Design review of a minibinder against flagellar protein FlbD

The target is flagellar protein FlbD from Micrococcales, or possibly one domain of it.

Target sequence: MIVVTRLDGRHFAVNPDLIERIFESPDTTLVMADGARFIVTEAMVEVIEKIAHFRARVISIAYNDDDEGATTRTSPRLSIIHPTGPAGGATTGGH

Starting binder sequence: SPAEAARRYARNSIISARLIGEQLLDSAREGNPEAPRVARYMERRFRDFRSRARANGLSERQIEEVYRILQRIFDRTMAEYRRILAELRARAQ

Co-folded model of the target and the binder:
Amino acid sequence: MIVVTRLDGRHFAVNPDLIERIFESPDTTLVMADGARFIVTEAMVEVIEKIAHFRARVISIAYNDDDEGATTRTSPRLSIIHPTGPAGGATTGGH
Amino acid sequence: SPAEAARRYARNSIISARLIGEQLLDSAREGNPEAPRVARYMERRFRDFRSRARANGLSERQIEEVYRILQRIFDRTMAEYRRILAELRARAQ
Repeated sequence: MIVVTRLDGRHFAVNPDLIERIFESPDTTLVMADGARFIVTEAMVEVIEKIAHFRARVISIAYNDDDEGATTRTSPRLSIIHPTGPAGGATTGGH
Repeated sequence: SPAEAARRYARNSIISARLIGEQLLDSAREGNPEAPRVARYMERRFRDFRSRARANGLSERQIEEVYRILQRIFDRTMAEYRRILAELRARAQ
């Protein structure tokens, strides 16, 4: 699930596997596999980054749960600079 | 091509206006106190359309055609929004 924001400011979770298309004109619109459409306040690039981050987390959890969970949170301070990121600058930590 | 991108922008502007309007009316029907925020967003999008359309390569003819469509969507949406608010106020009495 990724969290996105309605125009009224409320957040909602969407299953990224069910997103068929994203377009921006100029409002970011998610087109769902069932035909539902949602306008969100996030830029299209930000939604794509959220999807990528979610998929990386799923893979990371699967590998850690298989072997041992002891290696979580060990990465050095990885800062990915996202000038258009959700706010707060570079503090999200490498996951 | 630039012409195809402009036509796509024109179509998508109409789709976006309808979806913004639907979200406004849904928020209003739910009694969401943030519904006015969506109404202001829709007003800004309508107000700013001509300048953004020029920046995206629409001709003045295309702008006028799309603007008429957007104006109908905006006027109908705002009329229904006001009706919903009036109905909710009456029920709260």

All structures and all effects of sequence changes described here come from computational prediction, not from measurement.

1. The first design swaps Glu30→Asp in helix 1 of the starting binder, and the modelled interface improves. Glu30 has no consistent partner on the target, whereas Asp30 forms a salt bridge with target Arg10. Both side chains are negative, so the gain probably comes from geometry, with the shorter one holding its carboxylate where the arginine can meet it. This design becomes the reference, the best so far, on which each new swap is made and against which it is judged.

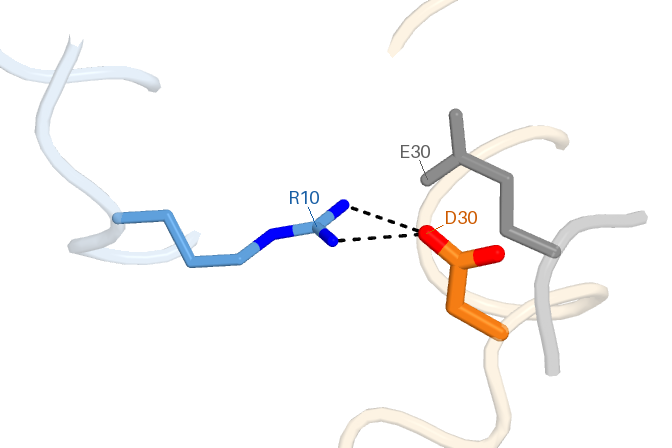
Binder swap Glu30→Asp beside target Arg10, with the old side chain in gray, the new one in orange and the target in blue. Each close-up shows one of several predicted models, with close polar atoms joined by dashes; some don't hold up in repeat predictions, and the text doesn't count them.

2. With Arg45→Pro in the binder's helix 2, predicted binding is weaker. Arg45 rests against target Pro26 and forms a salt bridge with target Asp27. The proline variant cannot be placed reliably on the target, so its contacts are unknown. Proline lacks the backbone amide hydrogen that a helix relies on, and the harm may lie in a disturbed helix more than in the missing arginine. The reference keeps Arg45.

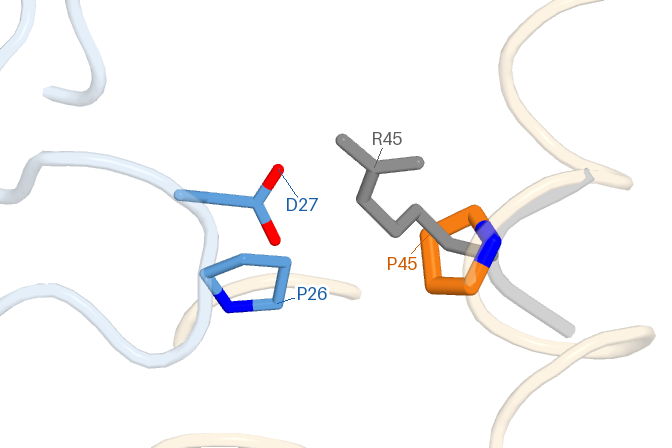
Arg45→Pro, with the variant superimposed on the earlier design's pose, near target Pro26 and Asp27.

3. Swapping Arg37→Val, also in binder helix 2, leaves computed binding about the same. The arginine donates a hydrogen bond to the backbone of target Asp8, while valine only grazes target Leu7. That bond appears to be worth little, perhaps because fixing a long, flexible side chain in place costs about as much as the bond returns. The swap is not carried forward.

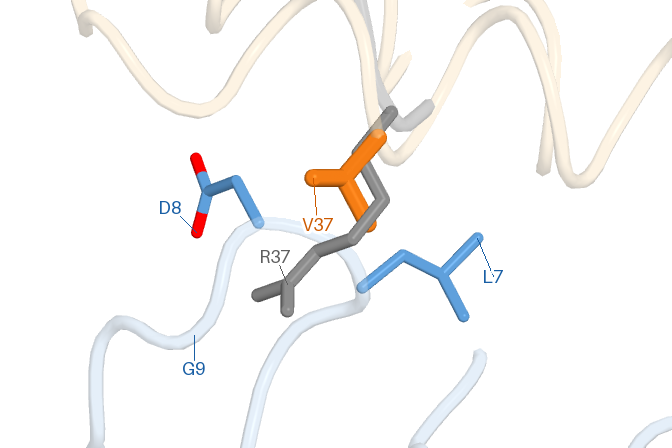
Binder swap Arg37→Val, shown with target Leu7, Asp8 and Gly9.

4. Computed binding goes up with Ile20→Arg in binder helix 1. Isoleucine lies against target Leu7 and Ile39. Arginine keeps those contacts and also reaches target Asp27, forming a salt bridge. It seems to suit a spot where nonpolar surface borders an acidic loop: its hydrocarbon stem can stand in for isoleucine while its tip pairs with the charge. The reference now carries Arg20 and Asp30.

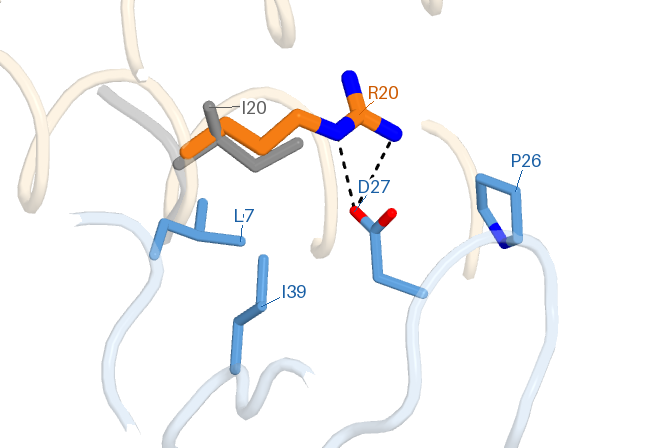
Ile20→Arg among target residues Leu7, Pro26, Asp27 and Ile39.

5. At the same binder position, Arg20→Tyr makes the modelled interface deteriorate. Tyrosine still touches target Leu7, Asp27 and Ile39, but offers Asp27 a neutral hydrogen bond in place of the salt bridge. Since the neighbours are unchanged, the result suggests that positive charge, more than bulk or hydrogen bonding alone, is what makes arginine useful here. Arg20 stays.

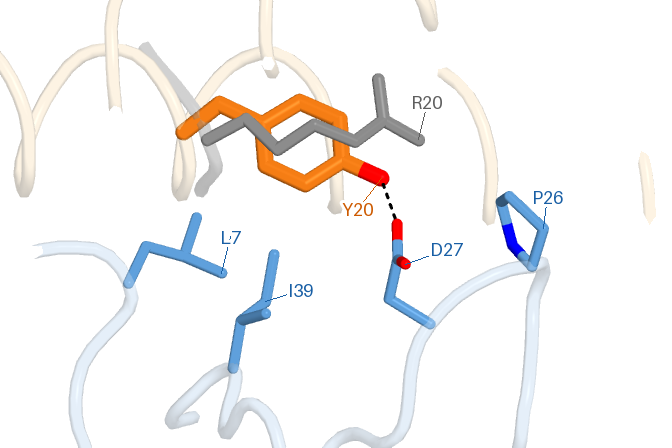
Arg20→Tyr, with Leu7, Pro26, Asp27 and Ile39 of the target.

6. This design carries Gln23→Phe in binder helix 1, and its predicted binding is weaker. Gln23 sits against target Arg6 and Leu7 and hydrogen-bonds to the backbone of target Leu7 and Ile39. The phenyl ring contacts target Arg6, Leu7 and Asp8 but cannot make those bonds. Binder Ser27 also loses its hold on target Asp8, and binder Arg20 comes away from target Leu7. Nonpolar contact is apparently a poor substitute for an amide that pairs with exposed backbone, and the swap is dropped.

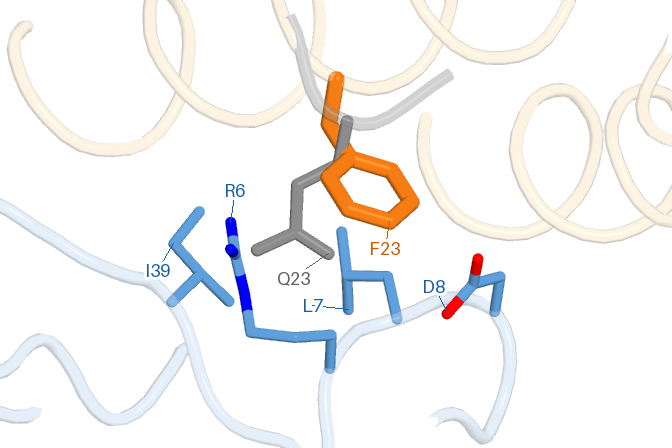
Gln23→Phe next to target Arg6, Leu7, Asp8 and Ile39.

7. The charge reversal Arg11→Glu in binder helix 1 has no appreciable effect on computed binding. Neither side chain makes a lasting contact with the target, which probably explains why even the opposite charge is tolerated. The reference retains Arg11.

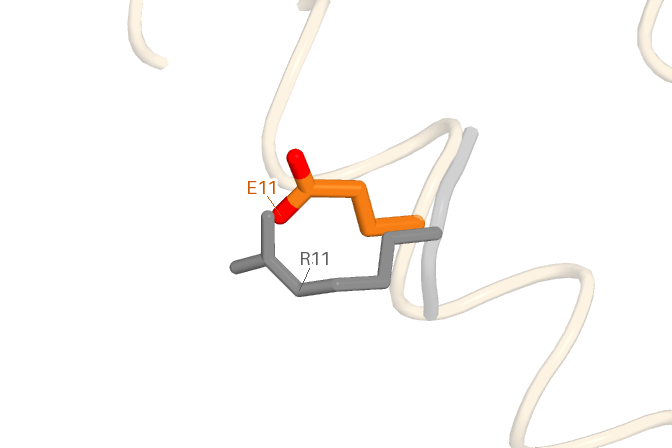
Arg11→Glu on the binder, with no target residue near enough to draw.

8. When binder helix 2 takes Val38→Asn, computed binding goes down. Both side chains contact target Leu7 and Asp8, but their surroundings differ. With asparagine, binder Arg20 and Gln23 no longer lie against target Leu7, and Gln23 loses its hydrogen bond to that residue's backbone. A polar amide beside the leucine likely unsettles a small nonpolar cluster on which the neighbouring contacts depend. Val38 is kept.

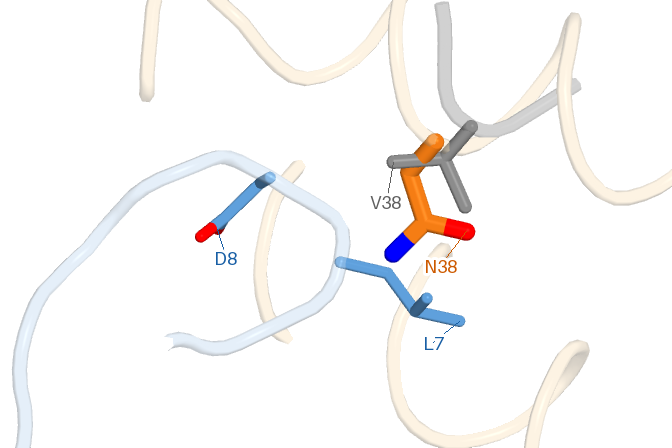
Val38→Asn alongside target Leu7 and Asp8.

9. The modelled interface holds steady after Tyr9→Ile in binder helix 1. The tyrosine leans on target Ser25, which the smaller isoleucine hardly reaches. Close contact between this position and the target's loop therefore seems to contribute little. With nothing gained, Tyr9 remains in the reference.

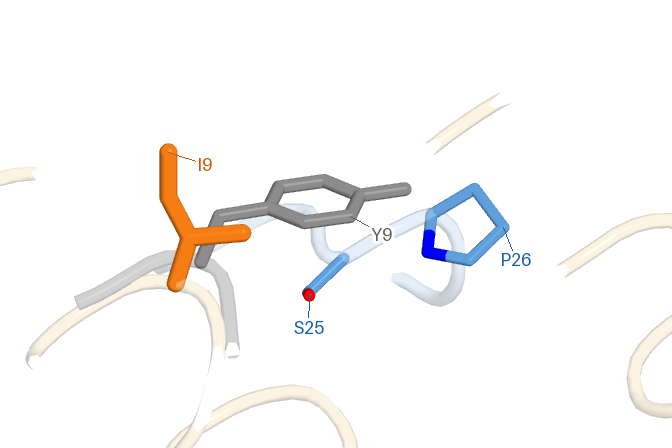
Tyr9→Ile near Ser25 and Pro26 of the target.

10. Arg45→His in binder helix 2 gives much the same predicted binding as the reference. The arginine's salt bridge with target Asp27 disappears, and histidine settles against target Pro26. The new contact may compensate, or the bridge may be dispensable now that binder Arg20 also pairs with Asp27. This tolerance fits the idea that proline's problem in design 2 lies in the backbone, although that design lacks Arg20. Histidine is not adopted.

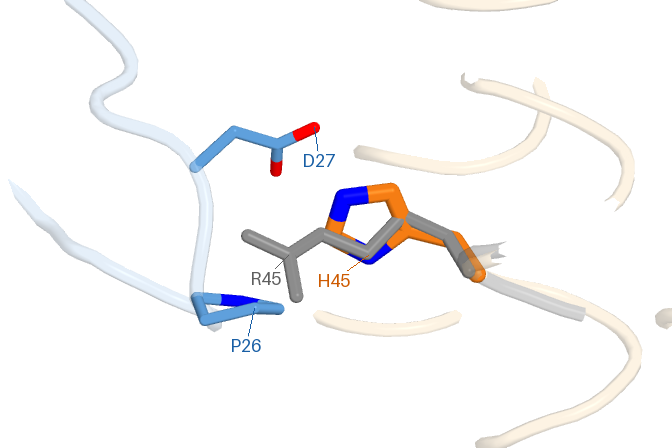
Arg45→His, shown with target Pro26 and Asp27.

11. With Ser13→Ala in binder helix 1, computed binding is essentially unchanged. Either residue only brushes target Ser25, so the serine hydroxyl has no evident job at the interface. Alanine's general preference for helices brings no visible benefit either, and the reference stays as it is.

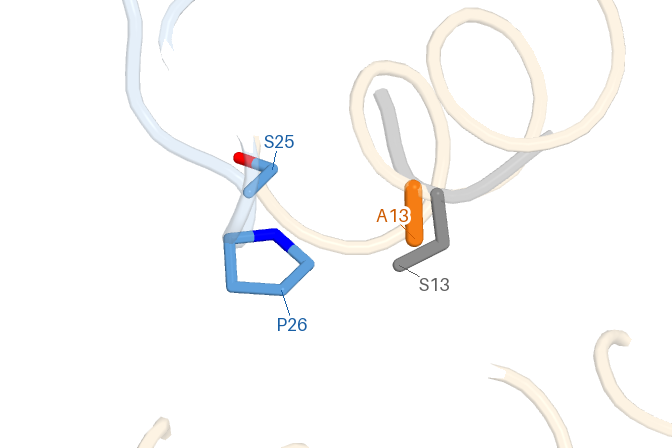
Ser13→Ala beside target Ser25 and Pro26.

12. The swap Ser16→Arg in binder helix 1 makes predicted binding much weaker. The small serine sits in light contact with target Phe23, Ser25, Asp27, Thr29 and Ile39. Arginine presses against target Ser25 and Asp27, hydrogen-bonding to the backbone of the former and forming a salt bridge with the latter, while binder Asn12 loses contact with target Phe23. The new bonds look attractive, but fitting so long a side chain into a confined space probably shifts the helix. The swap is discarded.

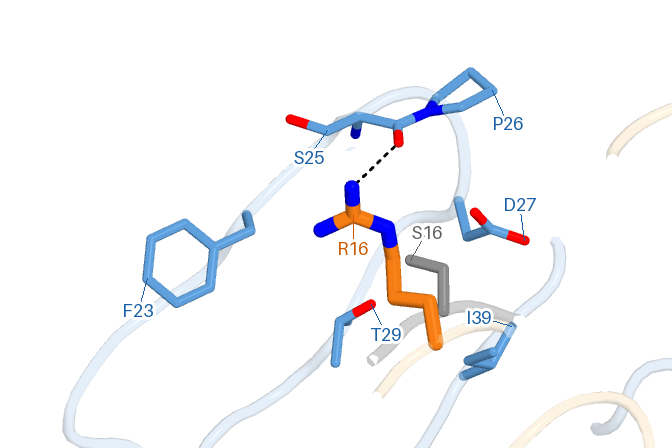
Ser16→Arg among target Phe23, Ser25, Pro26, Asp27, Thr29 and Ile39.

13. A design with Ile15→Gln in binder helix 1 is about level with the reference in computed binding. Both side chains lie against Arg37 on a strand of the target. That contact evidently does not require a branched, nonpolar residue, perhaps because glutamine's methylene groups offer enough surface. Ile15 is retained.

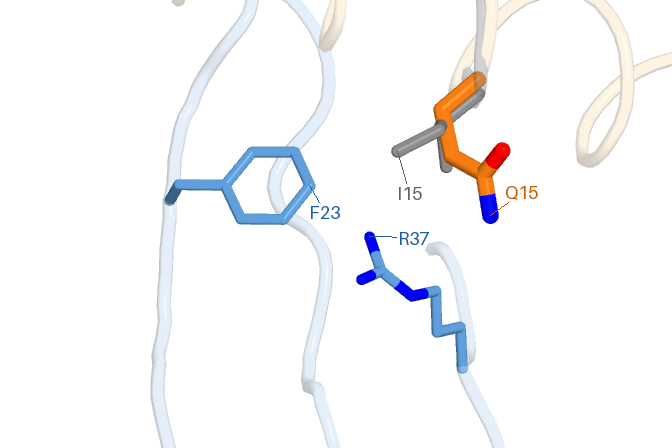
Ile15→Gln, with the target's Phe23 and Arg37.

14. The modelled interface deteriorates sharply with the binder swap Ser16→Tyr. Where serine lightly touches both strand and loop residues of the target, tyrosine engages only target Thr29. Contacts also fall away along binder helix 1: Tyr9 parts from target Ser25, Asn12 from target Phe23 and Arg20 from target Leu7. Arginine and tyrosine differ in chemistry yet both do badly at position 16, which points to size as the shared problem. The reference is unchanged.

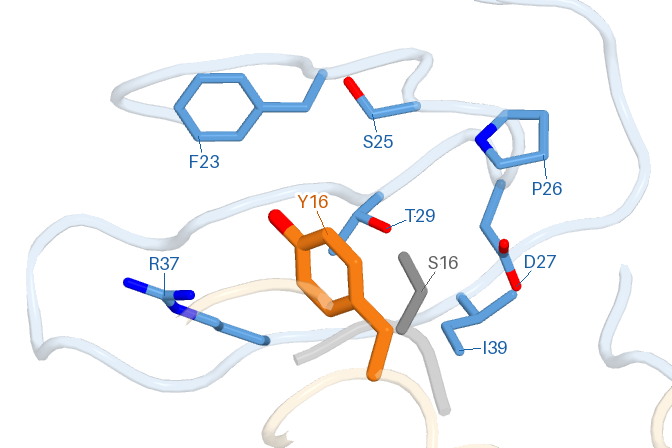
Ser16→Tyr, shown with target Phe23, Ser25, Pro26, Asp27, Thr29, Arg37 and Ile39.

15. Further along binder helix 1, Ser27→Phe sends computed binding far down. Serine touches target Asp8 and hydrogen-bonds to it, whereas phenylalanine keeps the contact without the bond. Binder Arg20 and Gln23 both lose target Leu7, including the hydrogen bond from Gln23 to its backbone. A new bond between binder Ser16 and target Asp27 does not make up the difference. The ring probably both deprives the Asp8 carboxylate of a partner and crowds its loop, so Ser27 stays.

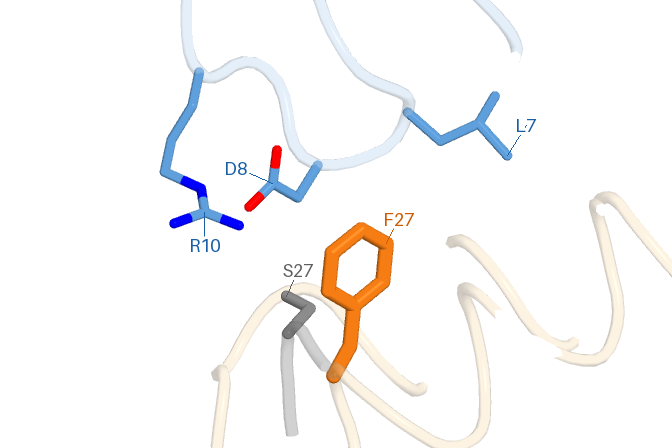
Ser27→Phe next to target Leu7, Asp8 and Arg10.

16. Predicted binding is neither clearly stronger nor weaker after Arg52→Lys in binder helix 2. Arginine rests on target Pro26, while lysine preserves the charge but finds no regular contact with the target. This contact with the proline appears to be optional. The swap is not carried forward.

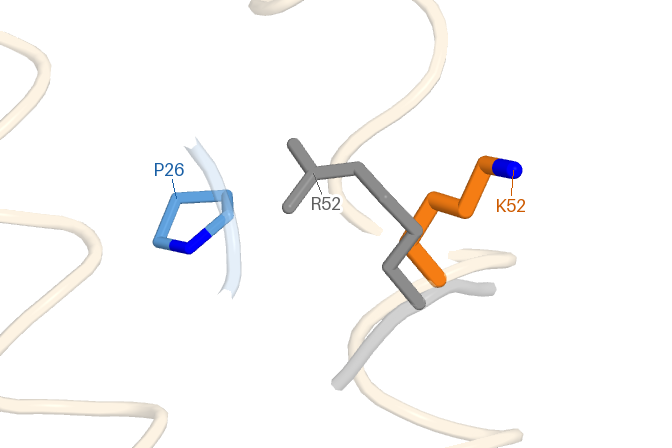
Arg52→Lys near target Pro26.

17. This design makes the binder swap Ser16→Thr, and predicted binding is stronger. Threonine turns the serine's glancing contacts with target Phe23, Asp27 and Ile39 into close ones. Binder Tyr9 also gains contact with target Pro26, and binder Arg45 hydrogen-bonds to that proline's backbone. The added methyl group seems to fill a small gap that cannot accommodate arginine or tyrosine. Thr16 joins Arg20 and Asp30 in the reference.

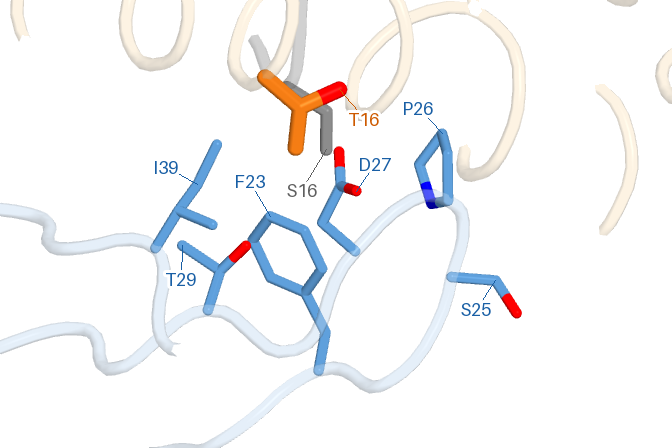
Ser16→Thr, with Phe23, Ser25, Pro26, Asp27, Thr29 and Ile39 of the target.

18. Asn12→Ile in binder helix 1 leaves the modelled interface about as good as before. Both residues lie against target Phe23. Elsewhere, binder Arg52 gains contact with target Pro26, while binder Tyr9 loses it, binder Arg45 loses its bond to the Pro26 backbone, and binder Arg20 leaves target Leu7. These shifts may offset a more nonpolar partner for Phe23 or may simply matter little; the contacts do not settle which. Asn12 is kept.

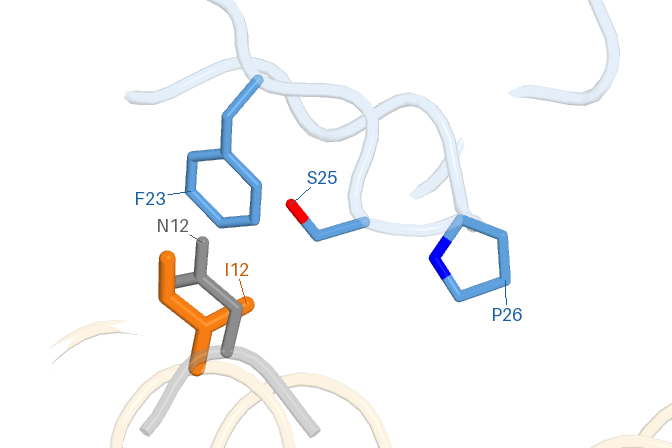
Asn12→Ile beside target Phe23, Ser25 and Pro26.

19. With Leu19→Met in binder helix 1, computed binding goes down steeply. Leucine sits against Arg37 and Ile39 on a target strand. Methionine keeps both and extends to target Thr29 and Phe38, so the contacts alone do not explain the drop. One possibility is that compact, branched leucine fits this surface in a way that the longer, more flexible methionine cannot. The reference keeps Leu19.

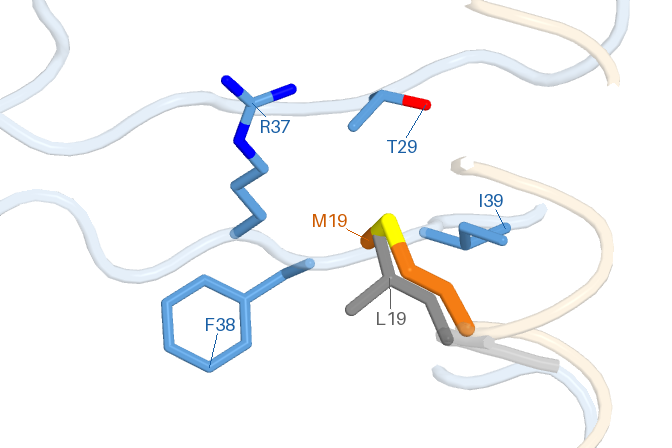
Leu19→Met alongside target Thr29, Arg37, Phe38 and Ile39.

The best design overall is design 17, which combines Ser16→Thr, Ile20→Arg and Glu30→Asp. Its predicted binding is much stronger than that of the starting binder, and its interface is modelled with confidence.

Final binder sequence: SPAEAARRYARNSIITARLRGEQLLDSARDGNPEAPRVARYMERRFRDFRSRARANGLSERQIEEVYRILQRIFDRTMAEYRRILAELRARAQ

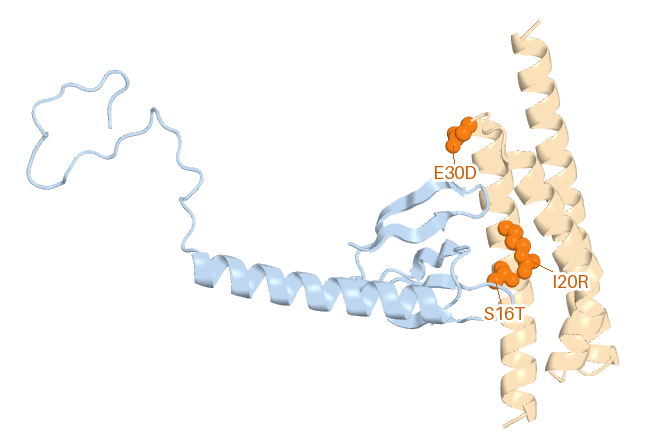
The whole final complex, with the target in pale blue, the binder in pale orange and the changed side chains Thr16, Arg20 and Asp30 as orange spheres.

Against FlbD, the predictions favor a binder whose helix 1 carries most of the interface, covering target Leu7 and Ile39 and meeting the nearby charges with opposite ones. At binder position 20, arginine does better than isoleucine or tyrosine, apparently by combining nonpolar contact with a salt bridge to target Asp27. At position 30, aspartate pairs with target Arg10 where glutamate does not. Position 16 favors a small side chain, with threonine the best of those tried against target Phe23 and Ile39.

The predictions also favor keeping binder Leu19 against target Arg37 and Ile39, the amide of binder Gln23 on the backbone of target Leu7 and Ile39, the small hydroxyl of binder Ser27 at target Asp8, and nonpolar binder Val38 beside target Leu7. Each of these preferences rests on a single alternative. Binder Asn32 and Glu34 contact target Asp8, and binder Tyr41 contacts target Leu7 and Asp27, but their importance is untested. Binder positions 9, 11, 12, 13, 15, 37 and 52 tolerate the swaps tried, as position 45 tolerates histidine.

The changes to avoid in the binder, by these predictions, are bulky residues at 16 or 27 and methionine at 19, which cost the most, followed by phenylalanine at 23, asparagine at 38 and proline at 45. An added bond or a wider footprint is no guarantee of stronger computed binding, and it seems to help only where the side chain also fits the available space.